# Fitting an antibody to a bacterial aldolase

A glutamate flanked by glycine and isoleucine marks the strand where this antibody Fv meets its target, bacterial 4-hydroxy-4-methyl-2-oxoglutarate aldolase. All structures and binding outcomes here are computed predictions, and none comes from an assay.

Target: MPPATADLCDAHSDVVKVCQTLFRSFGQVAAFHGPIRTLSVLDDNALVRQTLERPGQGAVLVVNGGGSLKRALVGDNLAKLAIDNGWAGIVVHGAVRDTAVINTMNVGVKALGTVPLRADRDAIGEIDIPTAFGGVIFTPGDWLYADEDGLIVSPHRLHD

Starting antibody: VH: QVQLQQSGPRLVRPSQTLSLTCAISGDSVSRKFGSWSWIRQSPSRGLEWLGRTRLGSKWFNDYAVSVKSRITVNPDTSRNQFTLQLNSVTPEDTALYYCARPLKVGGVYYGSVFGYWGQGTLVTVSS VL: QSALTQPASVSGSPGQSITISCTGTSSDVGRMNYLNWYQQHPDKAPKVLLYEVSIRLSGVSSRFSGSKSGNTASLTISGLQAEDQADYHCSSWGPYNTLVFGGGTKLTVL

Structure prediction before any mutation:
Amino acid sequence: MPPATADLCDAHSDVVKVCQTLFRSFGQVAAFHGPIRTLSVLDDNALVRQTLERPGQGAVLVVNGGGSLKRALVGDNLAKLAIDNGWAGIVVHGAVRDTAVINTMNVGVKALGTVPLRADRDAIGEIDIPTAFGGVIFTPGDWLYADEDGLIVSPHRLHD
Amino acid sequence: QVQLQQSGPRLVRPSQTLSLTCAISGDSVSRKFGSWSWIRQSPSRGLEWLGRTRLGSKWFNDYAVSVKSRITVNPDTSRNQFTLQLNSVTPEDTALYYCARPLKVGGVYYGSVFGYWGQGTLVTVSS
Amino acid sequence: QSALTQPASVSGSPGQSITISCTGTSSDVGRMNYLNWYQQHPDKAPKVLLYEVSIRLSGVSSRFSGSKSGNTASLTISGLQAEDQADYHCSSWGPYNTLVFGGGTKLTVL
């Protein structure tokens, strides 16, 4: 049974931090959790693709696009890579596209919104550095839990 | 070619502030991605990451818990360098100090991997 | 949460294989995915051998390999050579936006 973020907050109020970003949710998977992996990019998704091509091992990819809505960082092809390579979900501080297709897929994606314009592919960015948005810091190897009520982070695994 | 050149005093008295500088050539301290770290090495503790400064929407700092009450890492964009200040030093702060930045492969920085290191500065804290 | 644990020393003869371990706690299992290995010769800064457990930096010999199981990562050096005599350090992300190193392992080639 997937852990509910509200229950985790009740049980672990001393350690959880709640992300205050208002996300839109995409894909059929409404609740997901896992160890955090981070990326920092600006309007460029080649690094997002390269990362999702690696084995996810149940991790959640946190893509900090700086909140830019200029270009989509994730589309249906990248969402498919997340499924195929065992990622638990994708959280995007930025925009996504192909959402009609993504919403038919067994994937969990949270993003600020949508834009139809694709990202640049110059492969520029930073992997595996703590990144901050929504009043929380996303640290590689910490834990993220997301569902319909929101998104929380913790330095430890909170579920059995 | 990226090079990190360190400077600063090699002897510091207990209770004083240790100050070191890392000058950067072949790169910019203010580039959009990446970070600038200080790491020290001693026989008793091995390698210890002390902290970093990084440019995001603004300058952010992250510090090791063991030193975070005493440490400051600052960029100096006008001189293309960054500095370490460690306050209230004791003899346990005697170590070989390095500045470092992340490994870069192509256009990608690997934030947990230190690919470029300064030459090292041995700092002795004694009376 | 705690520092990464390495053996203080290992030794081997030329041509042998040796393995150096790096162990986190049970709460470090997710962090072990970011495990890096450095080689450090005397009077020199550490240099990267492997990152993300098993990825060799360009130019690093295939004699160096990495793996992990649970909260333990391993560096294996096959075909041991005299120039492999050095200190070896593991590192990964730590809690609360930190980075941690293991205590280091001195490899002696006899």

Numbering is sequential along each chain. Antibody residues are marked heavy or light, and unmarked residues are the target's. Each variant is built on, and compared with, the best design so far, called the incumbent.

## 1. Heavy Tyr109Lys

Heavy Tyr109, in CDR-H3, lies against Glu126 and makes backbone hydrogen bonds with Gly125 and Ile127. It would seem that lysine leaves predicted affinity far lower. No reliable pose emerges, but a flexible chain may support this strand pairing less well than a ring.

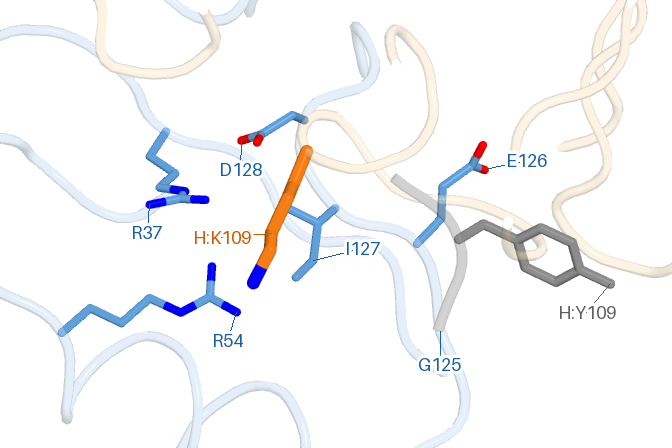
Heavy Tyr109Lys overlaid on the starting pose near Gly125, Glu126 and Ile127, with the old side chain gray, the new orange and target residues blue. Only one of the repeated predictions is pictured each time, with dashes for its possible hydrogen bonds; the text counts only contacts that most of the models share.

## 2. Heavy Phe33Leu

In CDR-H1, heavy Phe33 covers Ser40, Val41, Ile124, Gly125 and Glu126. The leucine variant probably binds worse, by prediction. Its placement is uncertain, though leucine may be too small to replace the ring.

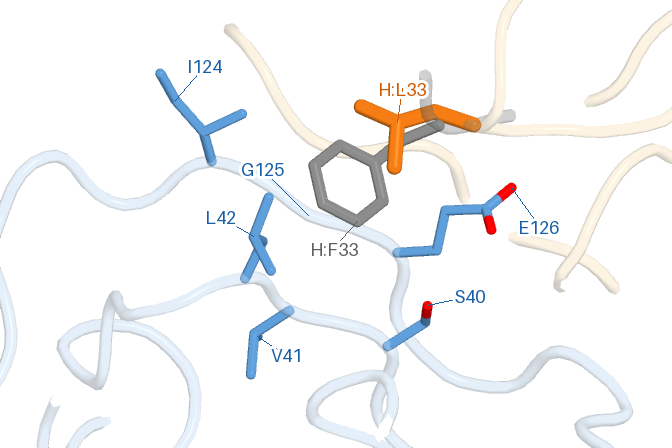
Heavy Phe33Leu beside Ser40, Val41 and Ile124.

## 3. Heavy Phe33Tyr/heavy Tyr110Trp/light Tyr96Trp

Besides heavy Phe33, this variant enlarges heavy Tyr110 (CDR-H3), which touches Ile127 and hydrogen-bonds to target Arg54, and light Tyr96 (CDR-L3), which rests on Pro155. With these substitutions, the antibody is predicted to grip worse. Crowding is possible, but there is no dependable structure to check.

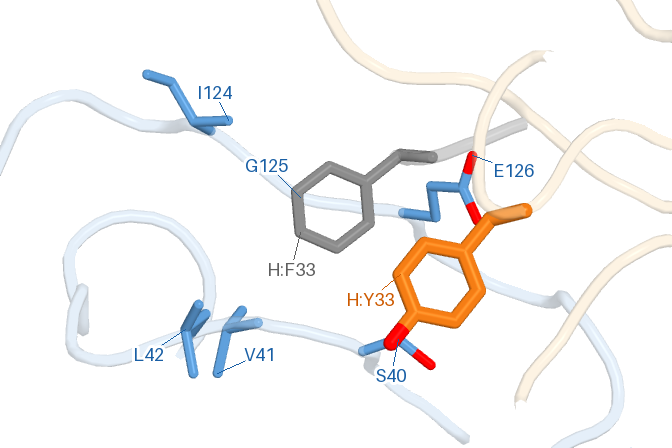
Heavy Phe33Tyr beside Ser40, Val41 and Leu42.

## 4. Heavy Gly107Leu/light Arg31Tyr/light Trp93Asp

Heavy Gly107 (CDR-H3) pairs with the Gly125 backbone, light Arg31 (CDR-L1) forms a salt bridge with Asp142, and light Trp93 (CDR-L3) spans Asp128, Ile129, Pro130 and Pro140. In simulations, this variant is predicted to bind less favorably than the incumbent. Its contacts are unresolved, though losing either the salt bridge or the broad ring could be costly.

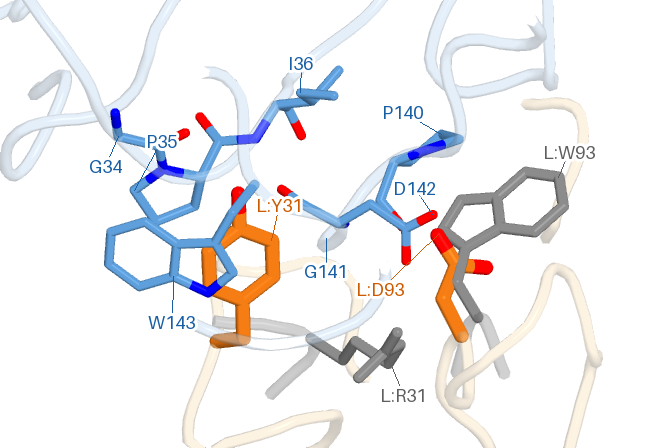
Light Arg31Tyr/light Trp93Asp overlaid on the starting pose near Pro140, Gly141 and Asp142.

## 5. Heavy Phe33Asn/heavy Gly34Arg/light Ser27His

Next to heavy Phe33 and its patch, the heavy Gly34 backbone hydrogen-bonds to Glu126. Light Ser27 (CDR-L1) grazes His156. Predicted binding, given these substitutions, drops. Loss of the ring may contribute, but no clear pose separates the effects.

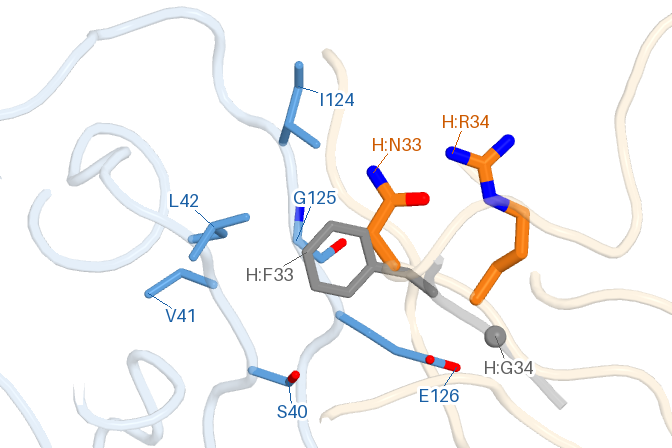
Heavy Phe33Asn/heavy Gly34Arg near Val41, Ile124 and Glu126.

## 6. Heavy Lys32Trp/light Trp93Lys/light Gly94Asn

Heavy Lys32 (CDR-H1) brushes Leu42 and light Gly94 (CDR-L3) brushes Thr139, while light Trp93 lies across Asp128 to Pro130. With all three replaced, computed binding is sharply down against the incumbent. The geometry is uncertain. As in variant 4, a charge replaces light Trp93, a plausible but unisolated cause.

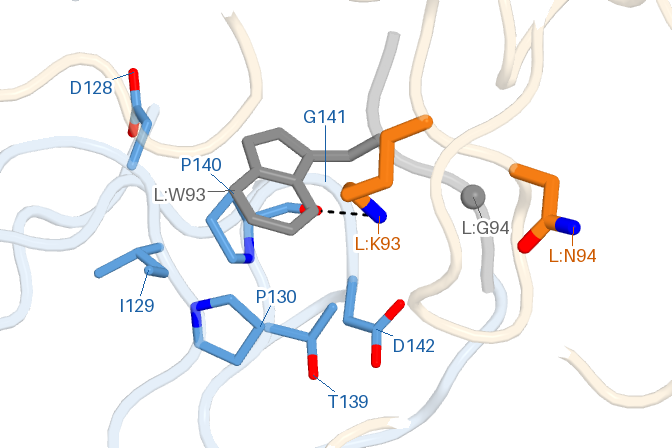
Light Trp93Lys/light Gly94Asn near Asp128, Pro130 and Thr139.

## 7. Light Asn97Gly

Light Asn97, in CDR-L3, contacts Pro130 and Ile137 and hydrogen-bonds to Thr139. It would seem that glycine leaves predicted affinity higher, and this variant becomes the incumbent.

Glycine bonds to Thr139 through its backbone, while heavy Tyr110 loses its bond to target Arg54. Glycine permits backbone angles that most residues resist, which may let the loop settle more comfortably.

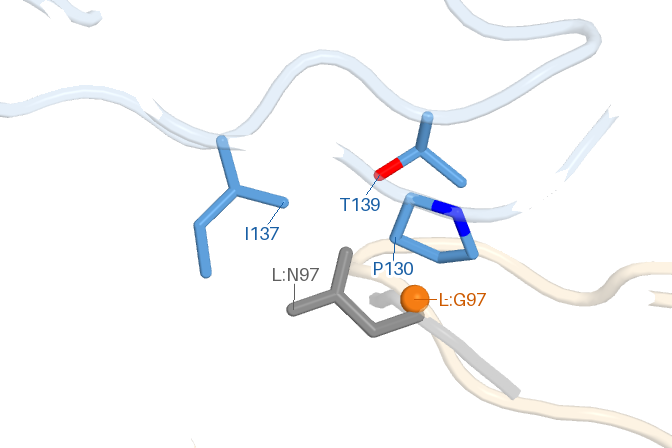
Light Asn97Gly beside Pro130, Ile137 and Thr139.

## 8. Heavy Tyr109Lys

Lysine again replaces the ring lying on Glu126, now with light Gly97 present. The variant probably binds much worse, according to the model.

The lysine gains a salt bridge with Glu126 and keeps the backbone bond to Ile127. However, both it and heavy Gly107 lose their bonds to Gly125, and heavy Phe33 leaves Ile124 and Gly125. A new charge pair apparently cannot repay disrupted strand pairing.

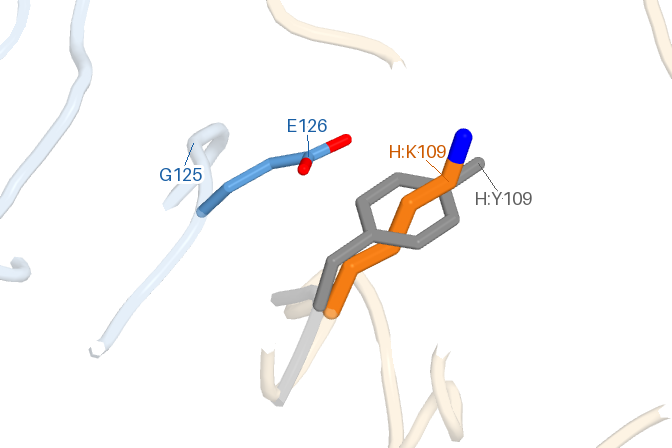
Heavy Tyr109Lys beside Gly125 and Glu126.

## 9. Light Glu52Lys

Light Glu52, in CDR-L2, forms salt bridges with target Arg37 and Arg54 but sits near the similarly charged Asp128. With lysine, the antibody is predicted to grip better, and the substitution is carried forward.

Lysine pairs with Asp128, giving up both arginine bridges and placing a positive charge near Arg37. Heavy-chain contacts with Pro130 also go, as does the backbone bond between heavy Gly111 and Ile127. Turning repulsion at Asp128 into attraction may outweigh these losses.

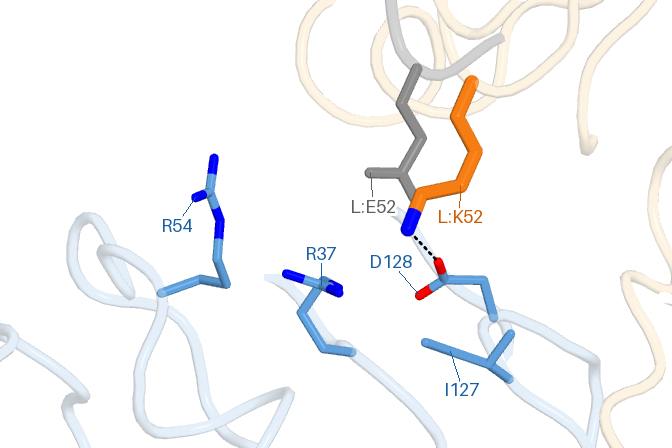
Light Glu52Lys among target Arg37, Arg54 and Asp128.

## 10. Heavy Phe33Leu

In the new incumbent, heavy Phe33 still covers Ser40, Val41 and Ile124 to Glu126. In simulations, the leucine variant is predicted to bind far less favorably. Leucine touches the same residues, so contacts alone do not explain the loss. A flat ring may fit this surface more closely than a branched chain.

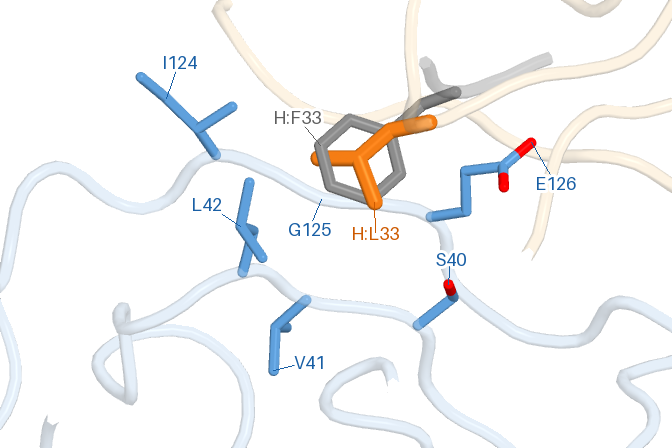
Heavy Phe33Leu beside Ser40, Val41, Gly125 and Glu126.

## 11. Heavy Phe33Tyr/heavy Gly34His/light Tyr96Glu

Heavy Phe33 and heavy Gly34 both meet Glu126. Light Tyr96 now rests on Lys17 and Pro155 and hydrogen-bonds with Val15 and Asp142. Predicted binding, given these substitutions, drops steeply.

Heavy Tyr33 bonds to the Val41 and Leu42 backbones but leaves Ile124 and Glu126. Heavy His34 only skims Glu126, and light Glu96 only skims Ile137. The CDR-H3 bonds to Gly125 vanish, as in variant 8, which suggests they matter, though no single substitution can be blamed.

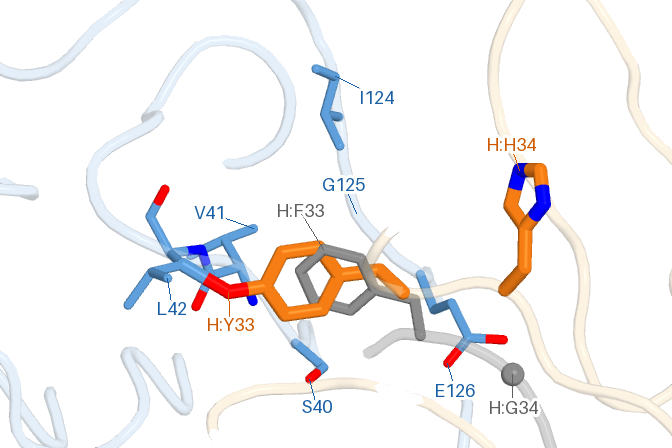
Heavy Phe33Tyr/heavy Gly34His near Val41, Leu42 and Glu126.

## 12. Heavy Arg54Tyr

Heavy Arg54, in CDR-H2, makes glancing contact with Pro130, Thr131, Ala132 and Ile137. With tyrosine here, computed binding is far down against the incumbent. The ring merely grazes Ala132, and such light contacts do not explain so large a loss.

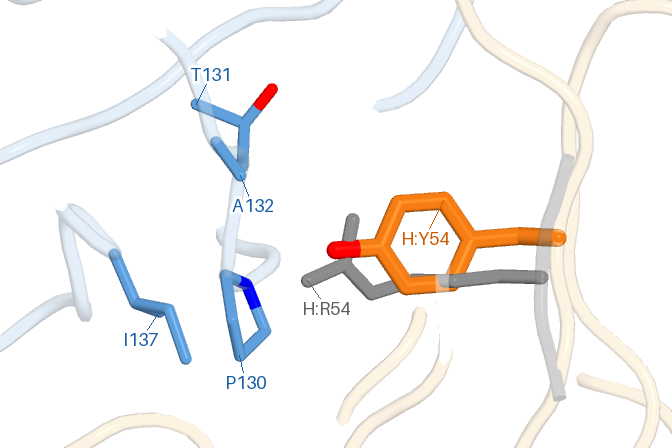
Heavy Arg54Tyr near Pro130, Thr131, Ala132 and Ile137.

## 13. Heavy Tyr109Phe/light Gly30Asp/light Tyr34Phe

Heavy Tyr109 lies along the Glu126 strand. In CDR-L1, light Gly30 just reaches Gly141, and light Tyr34 rests on Asp128 and Pro140. It would seem that these substitutions leave predicted affinity higher, and all three enter the incumbent.

Heavy Phe109 keeps the tyrosine's contacts, so its hydroxyl appears dispensable. Light Asp30 settles against Pro35 and Gly141 and hydrogen-bonds to Trp143, while light Phe34 adds contact with Arg37. The broader CDR-L1 footprint may explain the gain, but the credit belongs to the set.

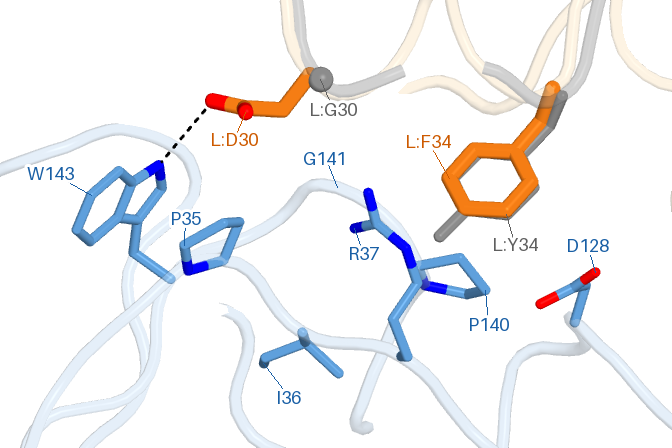
Light Tyr34Phe/light Gly30Asp near Pro35, Arg37, Pro140 and Trp143.

## 14. Heavy Arg54Trp

Heavy Arg54 still only brushes Pro130 to Ala132 and Ile137. The tryptophan variant probably binds worse, by prediction. Its ring presses on Thr131 and Ala132, so closer contact is not enough. Since tyrosine also loses, arginine's charge or flexibility may matter.

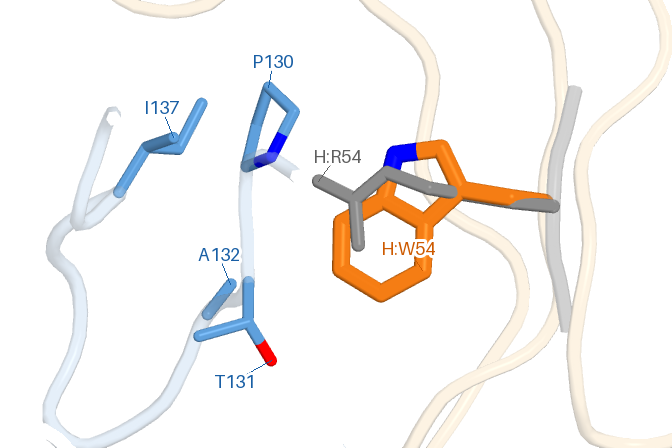
Heavy Arg54Trp near Thr131 and Ala132.

## 15. Heavy Gly107Asp

Heavy Gly107 pairs backbone to backbone with Gly125. With aspartate, the antibody is expected to grip worse. That bond disappears as aspartate leans on Ile124, and light Tyr96 gains contact with Ser154. The pairing may require glycine's small size or flexibility.

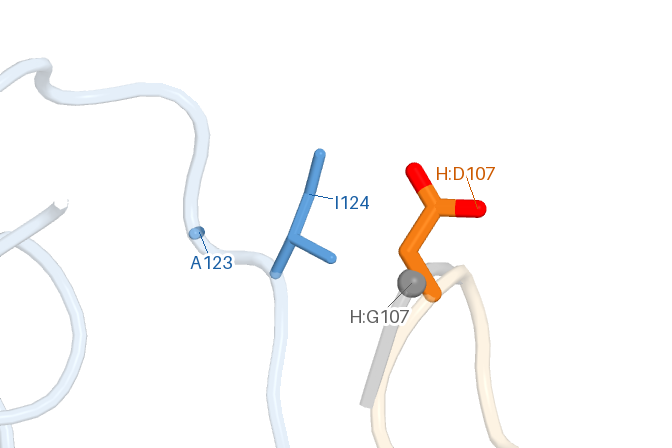
Heavy Gly107Asp beside Ala123 and Ile124.

## What the target wants

Variant 13 is the best overall, with predicted binding far better than the start. It carries heavy Tyr109Phe and light Gly30Asp/Tyr34Phe/Glu52Lys/Asn97Gly.

Final antibody: VH: QVQLQQSGPRLVRPSQTLSLTCAISGDSVSRKFGSWSWIRQSPSRGLEWLGRTRLGSKWFNDYAVSVKSRITVNPDTSRNQFTLQLNSVTPEDTALYYCARPLKVGGVFYGSVFGYWGQGTLVTVSS VL: QSALTQPASVSGSPGQSITISCTGTSSDVDRMNFLNWYQQHPDKAPKVLLYKVSIRLSGVSSRFSGSKSGNTASLTISGLQAEDQADYHCSSWGPYGTLVFGGGTKLTVL

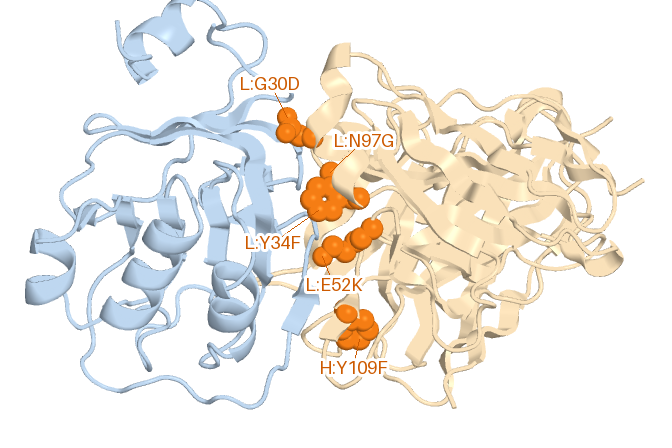
The final complex, with the target pale blue, the antibody pale orange and side chains that differ from the start as orange spheres.

In the heavy chain, the predictions favor CDR-H3 backbone pairing with Gly125 and Ile127, supported by glycine at heavy 107 and an aromatic ring at heavy 109. They also prefer phenylalanine at heavy 33 and arginine at heavy 54.

In the light chain, they favor lysine at light 52, facing Asp128, and glycine at light 97. Light Asp30 and light Phe34 are favored as a set with heavy Phe109. Light Arg31 supplies a salt bridge, and light Trp93 and light Tyr96 lay rings against target prolines, although these three are only ever replaced in combinations.

The predictions disfavor lysine at heavy 109, leucine at heavy 33, aspartate at heavy 107 and large rings at heavy 54. Every variant seen to lose the backbone pairing with Gly125 is predicted to bind worse, whatever contacts it gains.